# Refining a minibinder against the flavoprotein NrdI

Target sequence: MNILYISLSGNTKYFISRLTTYFEKERHVRVSSINVKEHPEFTTLDQPFVTFLPAFLKGGNGVNDGYTEILTTILGDYLAYEGNYQHCYGIIGSGNRNFNKQFALTAKQYAKRFDFPYITDFELRGTAHDIPRIADAILTYRNQFCFQTTKE

Starting binder, 91 residues: MTREEALKELKPLIKKVKKEIKTIKKAVYYQNKDKPNQINITVLMDPDNEEDKNKFFKKLDEIDEAFKDTEFYIGFEIAPAEDIEEFLKNE

Folding the sequences together gives this model.
């Protein structure tokens, strides 16, 4: 199981750590993850992967001018690098629900930009219930992607 | 559990975290009116101090334990300490 993500305040990193433990202990699935913040040199990703993106938007108030991604744009650059997005089977969004319509907006923008599914979302560091829910969603989209690509 | 009861439980836990992680400058509490069972905390610290961020997230296990049997969710964000003056104006 391969995960590409970016984490700034640590919420996404904390979620990925708990998700990794859950996958390994409860589902017997090994997880390999890359935090773009900690690995700024891009590599080619030739295996299926899922990506995680917290929303950081200019303005941040959810009302007037909160459509422009900030601070996390390097994830988009990583996905574009050498066509990596072609192996991504979906994106999981996160953010602070206090920003209303801006919540997880950048993940929805990425789904449109790179033509992969917006799978689901969670708030901040997520809850214990978010872990199995998102694990199941990831496995569903990964299985669908792998079946389609092996038919080529 | 009410928001007042949750704050009464939460503040001693955050005080302990600040005592153990000296690079935390302040914790600022806020709530979305649309989320009555949620309290968000913005922690003012250096976002590039990965060691202390890791320590902070390990301390969240104690907070999760304290609220595990409630419908309450305690959200966390980190903001740069050098922006404390601007951040406080919004609270």
């Amino acid at each position: 199981m391969n995960i590409l993500y970016i984490s700034l305040s640590g919420n996404t990193k904390y979620f990925i750590s708990r998700l990794t433990t859950y996958f390994e202990k409860e589902r017997h699935v090994r997880v390999s993850s890359i935090n773009v913040k900690e690995h700024p040199e891009f590599t080619t990703l030739d295996q299926p992967f899922v990506t995680f993106l917290p929303a950081f938007l200019k303005g941040g108030n959810g009302v007037n001018d909160g459509y422009t991604e900030i601070l996390t744009t390097i994830l988009g650059d990583y996905l574009a690098y050498e066509g990596n997005y072609q192996h991504c089977y979906g994106i999981i969004g996160s953010g602070n629900r206090n920003f209303n319509k801006q919540f997880a907006l950048t993940a929805k923008q990425y789904a449109k930009r790179f033509d992969f599914p917006y799978i689901t979302d969670f708030e901040l560091r997520g809850t214990a219930h978010d872990i199995p829910r998102i694990a199941d969603a990831i496995l569903t989209y990964r299985n669908q992607f792998c079946f389609q690509t092996t038919k080529e | 559990m009410t928001r007042e009861e949750a704050l009464k439980e939460l503040k001693p836990l955050i005080k302990k975290v600040k005592k153990e992680i000296k690079t935390i400058k302040k914790a600022v509490y806020y709530q979305n009116k649309d989320k009555p069972n949620q309290i968000n905390i913005t922690v003012l610290m250096d976002p590039d101090n990965e060691e202390d961020k890791n320590k902070f997230f390990k301390k969240l296990d104690e907070i999760d334990e304290a609220f595990k049997d409630t419908e309450f969710y305690i959200g966390f964000e980190i903001a740069p300490a050098e922006d404390i003056e601007e951040f406080l104006k919004n609270e």

The target is NrdI, a bacterial flavoprotein involved in assembling class Ib ribonucleoside-diphosphate reductase. Its binding site consists largely of loops, around Ser9, Asn96 and Arg125, with a neighboring helix supplying Asn11 and Tyr14. The binder meets this surface mainly through three strands and its second helix.

All structures and binding outcomes here are computed predictions, not laboratory measurements. Each mutant is built on the best design so far, called the baseline, and compared with it.

## 1. Glu77→Ser

Glu77, on the binder's third strand, hydrogen-bonds to target Asn96 and rests against target Leu124. The mutant comes out behind in the prediction and has no reliable bound pose. Serine is probably too short to reach both partners.

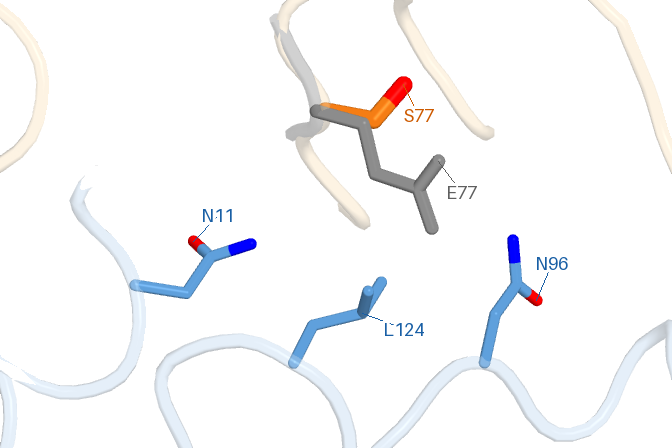
Glu77→Ser laid onto the baseline pose, with the old side chain gray, the new one orange, and target Asn11, Asn96 and Leu124 blue. Throughout, dashed lines are the polar contacts of just the one model drawn; the text follows the consensus of the predictions, so the two can differ.

## 2. Lys53→Tyr/Ile74→Glu/Glu77→Gln

Binder Lys53, in the second helix, hydrogen-bonds to the backbone of target Leu8. On the third strand, the Ile74 backbone bonds to target Arg125, and Glu77 meets target Asn96 and Leu124. The modelled interface deteriorates, leaving the binder's placement uncertain. Losing the lysine's bond or the charge at position 77 could matter, but the three edits cannot be separated.

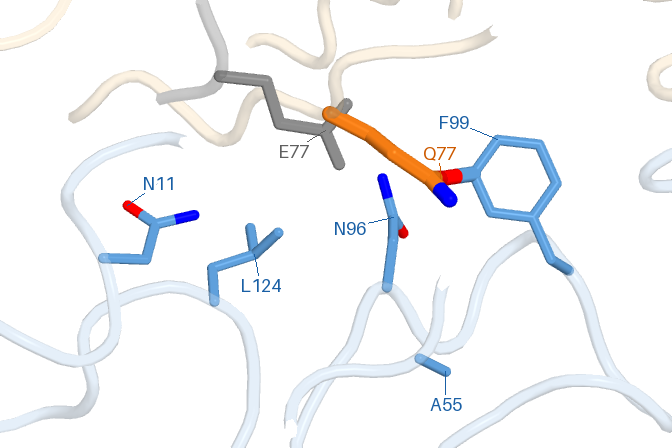
Glu77→Gln near target Asn11, Asn96, Phe99 and Leu124.

## 3. Phe76→Ser

Phe76, on the binder's third strand, hydrogen-bonds to target Asn11 through its backbone. Serine comes out ahead in the prediction and enters the baseline.

Ser76 lies against target Arg125 and hydrogen-bonds to it, while binder Asp61 gains a salt bridge to that arginine and packing against target Tyr14. A small polar residue may let the arginine settle in, outweighing the loss of binder Asp48's salt bridge to target Lys37 and binder Ile78's packing with target Ser9.

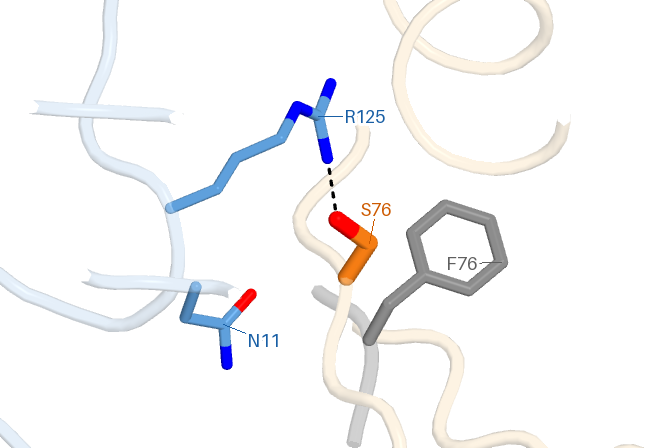
Phe76→Ser with target Asn11 and Arg125.

## 4. Leu60→Lys

Leu60, in the binder's second helix, sits against target Arg125. This mutant falls far behind in the prediction, and no dependable pose emerges. A likely cause is repulsion between the new lysine and the arginine.

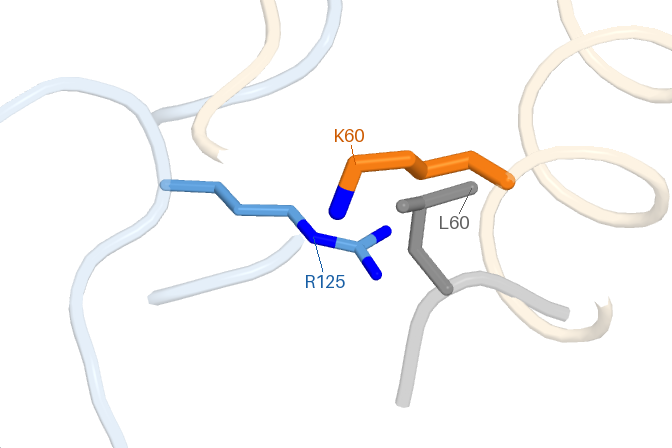
Leu60→Lys beside target Arg125.

## 5. Phe57→Val

On the same helix, Phe57 covers target Gly10, Asn11 and Tyr14. With valine, the modelled interface deteriorates sharply and the binder cannot be placed with confidence. A short, branched side chain probably cannot replace the ring's broad surface.

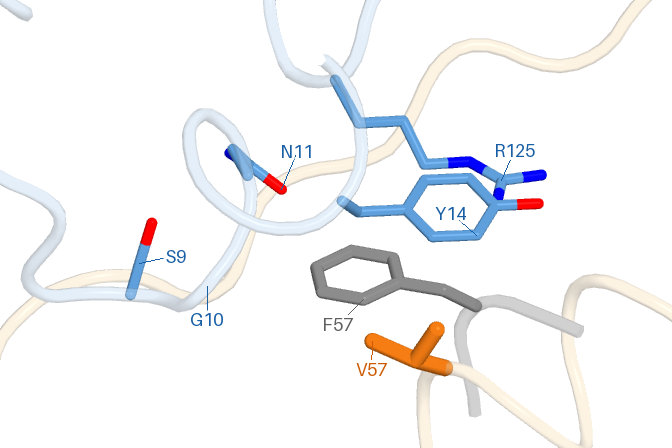
Phe57→Val facing target Ser9, Gly10, Asn11, Tyr14 and Arg125.

## 6. Ile78→Phe

Ile78, on the binder's third strand, only grazes target Ser9. The prediction is essentially unchanged, so the baseline keeps isoleucine. Phenylalanine makes the same marginal contact, suggesting that its extra bulk finds little to grip. Binder Ser76 loses its hydrogen bond to target Arg125 without an evident net cost.

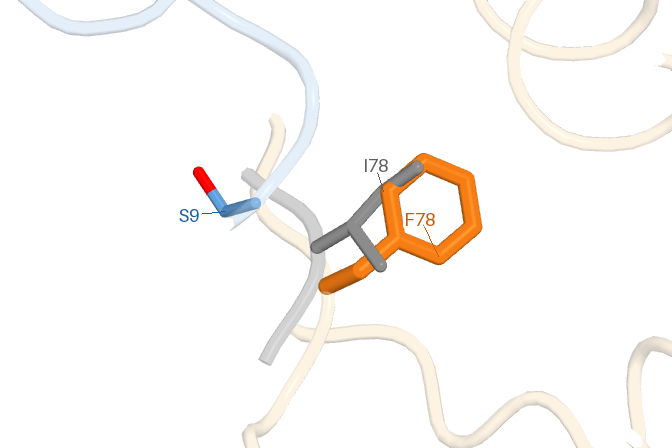
Ile78→Phe near target Ser9.

## 7. Tyr30→Leu/Ile78→Gln

Tyr30, on the binder's first strand, hydrogen-bonds to target Asn96 and lies against both it and Asn98. Binder Ile78 brushes target Ser9. The pair comes out behind in the prediction, without a trustworthy pose. Removing tyrosine's ring and hydroxyl is a plausible cause, although the glutamine may also contribute.

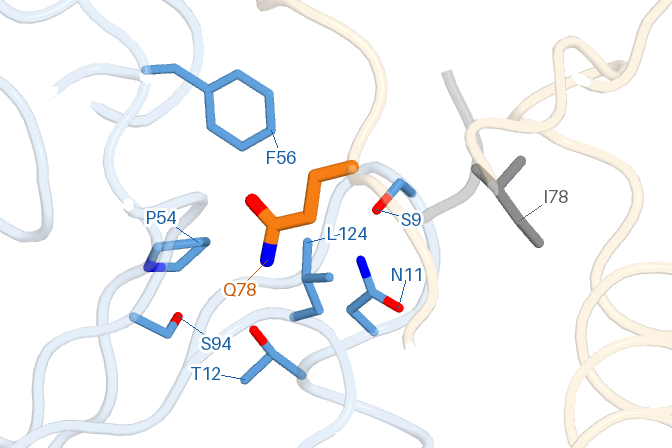
Ile78→Gln laid onto the baseline pose, among target residues including Ser9, Asn11, Thr12 and Phe56.

## 8. Asp64→Glu

Asp64, in the binder's second helix, forms a salt bridge with target Arg125. The modelled interface improves greatly, and Glu64 is carried forward.

Glutamate keeps the bridge, packs against target Thr127 and hydrogen-bonds to the backbone of target Ala128. Its extra methylene group appears to give the same charge a more useful reach.

The pose also shifts. Binder Ser76 now pairs backbone to backbone with target Arg125, the binder's Ile78 backbone bonds to target Asn11, and binder Pro80 meets target Phe56. Binder Tyr73 releases target Gly126 and Thr127, and binder Ile74 loses its bond to Arg125. Some of the gain may come from this rearrangement.

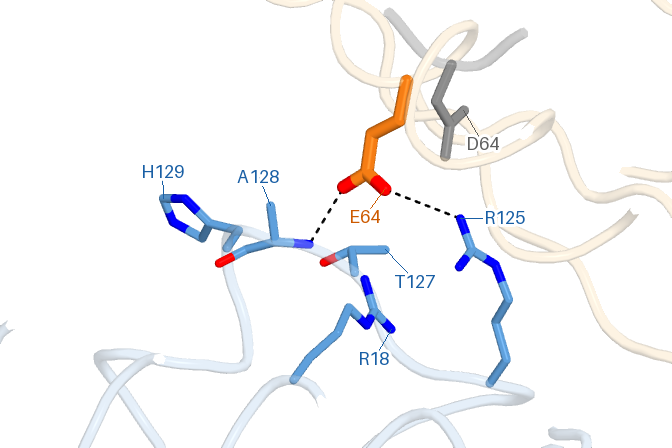
Asp64→Glu with target Arg18, Arg125, Thr127, Ala128 and His129.

## 9. Asp61→Gln

Binder Asp61, one helical turn away, forms salt bridges with target Arg18 and Arg125, and both packs against and hydrogen-bonds to target Tyr14. Glutamine puts the design far behind in the prediction, with its pose unresolved. A neutral amide cannot form salt bridges, which probably explains much of the loss, though its length may also fit poorly.

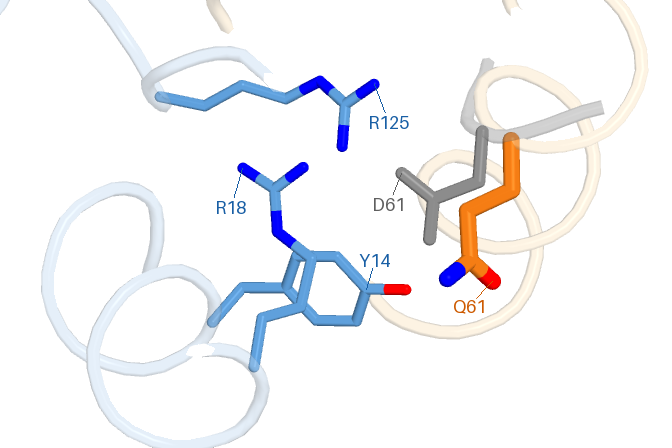
Asp61→Gln laid onto the baseline pose beside target Tyr14, Arg18 and Arg125.

## 10. Thr42→His/Glu77→Leu

Thr42, on the binder's second strand, has only faint contact with target Asn96. Binder Glu77 hydrogen-bonds to that asparagine and leans on target Leu124. The modelled interface deteriorates severely, and no convincing pose remains. Leucine's side chain cannot hydrogen-bond and histidine may crowd the site, but neither edit is tested alone.

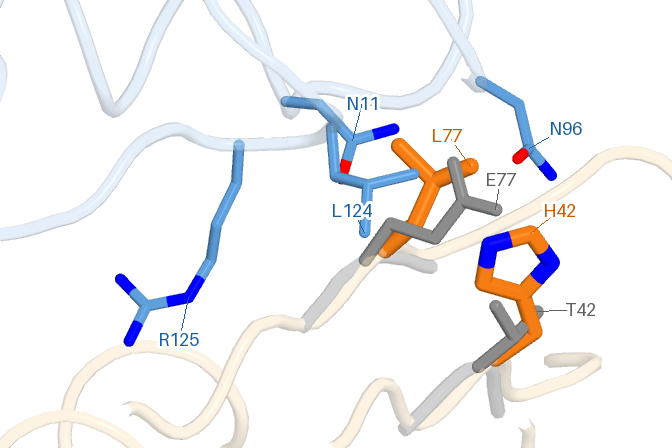
Thr42→His/Glu77→Leu near target Asn11, Asn96, Leu124 and Arg125.

## 11. Asn40→Met

In the current baseline, Asn40 on the second strand rests against target Leu124. The prediction places the mutant far behind. Methionine keeps that contact and adds packing against target Glu123, so the contacts do not explain the result.

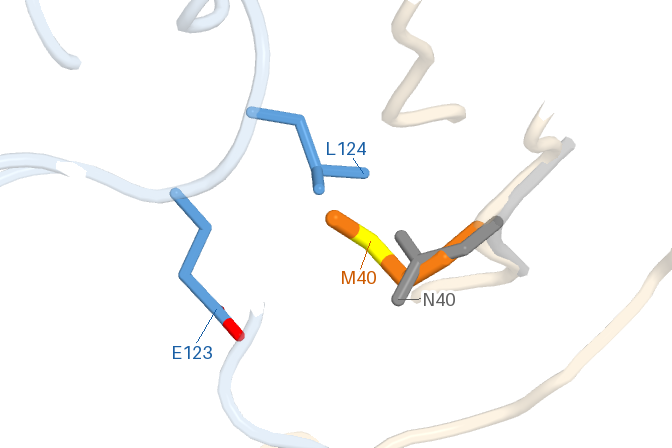
Asn40→Met with target Glu123 and Leu124.

## 12. Asn32→Ser

Asn32, in the loop after the binder's first strand, skims target Arg97, Asn98 and Glu123. Here the modelled interface improves, and the mutant becomes the baseline.

Ser32 hydrogen-bonds to target Glu123, which loses its salt bridge with binder Lys35. Binder Lys33 and Asp34 now lie against target Arg97, and Lys33 bonds to target Asn100. The smaller side chain may let the whole loop sit closer.

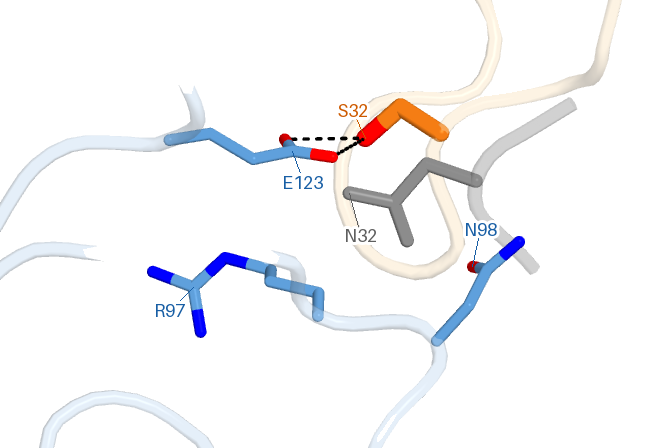
Asn32→Ser near target Arg97, Asn98 and Glu123.

## 13. Asp34→Gly/Tyr73→Ile

Asp34, in the same binder loop, packs against target Arg97 and forms a salt bridge with it. Tyr73, on the third strand, touches target His129. Together the edits come out ahead in the prediction, and both are kept.

Gly34 has little contact with the arginine, while Ile73 meets target Thr127 as well as His129. The backbones of binder Gln31 and Lys33 gain hydrogen bonds to target Asn98. Glycine's flexibility, isoleucine's packing or both could be responsible.

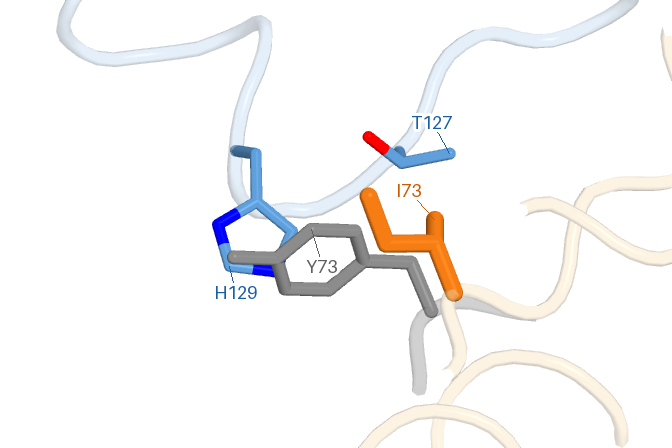
Tyr73→Ile beside target Thr127 and His129.

## 14. Ser76→Phe

Binder Ser76 hydrogen-bonds to target Arg125 through both backbone and side chain. When the starting phenylalanine returns, the modelled interface deteriorates, so serine stays.

The ring packs against the arginine, as binder Leu60 now does, and the backbone bond survives. However, the side-chain bond disappears, along with binder Asn40's bond to target Glu123 and some packing by binder Lys53 and Glu64. As in mutant 3, a small polar residue seems to suit this position better.

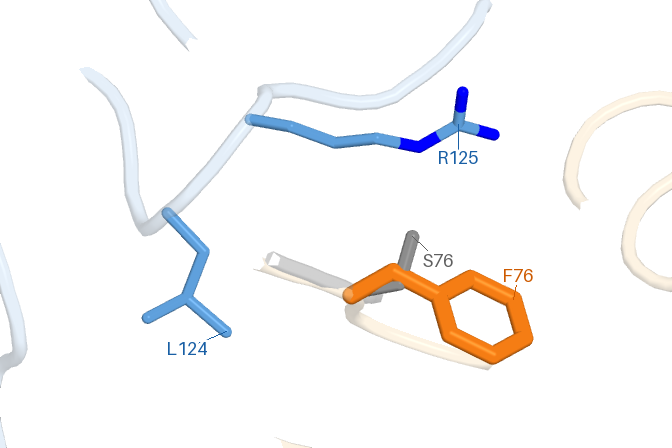
Ser76→Phe with target Leu124 and Arg125.

## 15. Pro47→Val/Leu60→Ala/Glu91→Leu

Binder loop residues Pro47 and Glu91 have no consistent target contact, and Leu60 in the second helix now only brushes target Arg125. This mutant comes out ahead in the prediction, and all three edits join the baseline.

Val47 packs against target Ser9, and Leu91 against target Asn98. Ala60 nestles against target Arg125 and bonds to it through its own backbone. Binder Tyr30 gains packing with target Asn96, while binder Lys53 releases target Ser9 and binder Glu64 loses a salt bridge to target Arg18. More room for the arginine and new peripheral packing may both help, but no single edit can take the credit.

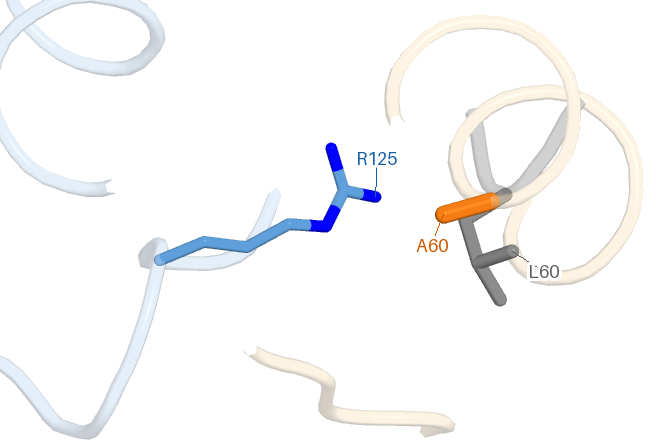
Leu60→Ala beside target Arg125.

## What the predictions favor

Mutant 15 is the best design overall, far ahead of the start in the prediction and with a confidently modelled interface. It carries Asn32→Ser/Asp34→Gly/Pro47→Val/Leu60→Ala/Asp64→Glu/Tyr73→Ile/Phe76→Ser/Glu91→Leu.

Final sequence: MTREEALKELKPLIKKVKKEIKTIKKAVYYQSKGKPNQINITVLMDVDNEEDKNKFFKKADEIEEAFKDTEFIIGSEIAPAEDIEEFLKNL

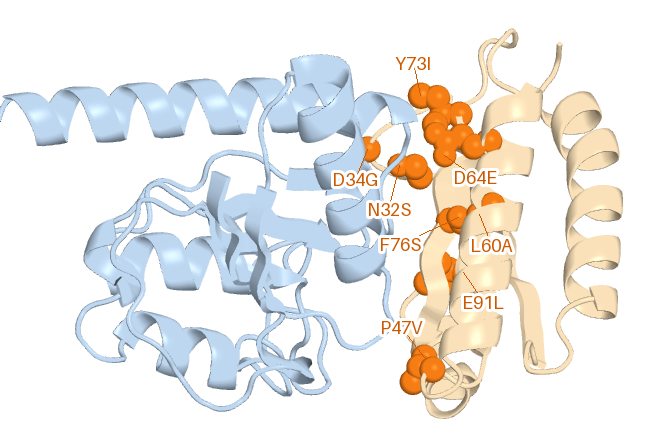
The final complex, with the target pale blue, the binder pale orange, and side chains that differ from the start as orange spheres.

The predictions favor surrounding target Arg125 with acidic and small side chains: aspartate at binder position 61, the longer glutamate at 64 and serine at 76. Alanine fits at 60, though it is tested only alongside other edits. Nearby, they favor an aromatic ring at binder position 57 to cover target Gly10, Asn11 and Tyr14.

Toward target Asn96, Asn98, Glu123 and Leu124, the favored binder side chains are mostly polar: Ser32, Asn40, Glu77 and, less certainly, Tyr30. Every mutant that replaces Glu77 falls behind, although its only listed contact in the final model is packing against target Leu124.

In the binder, the predictions argue against lysine at 60, a neutral amide at 61, a bulky ring at 76, methionine at 40, and shortened side chains at 57 or 77.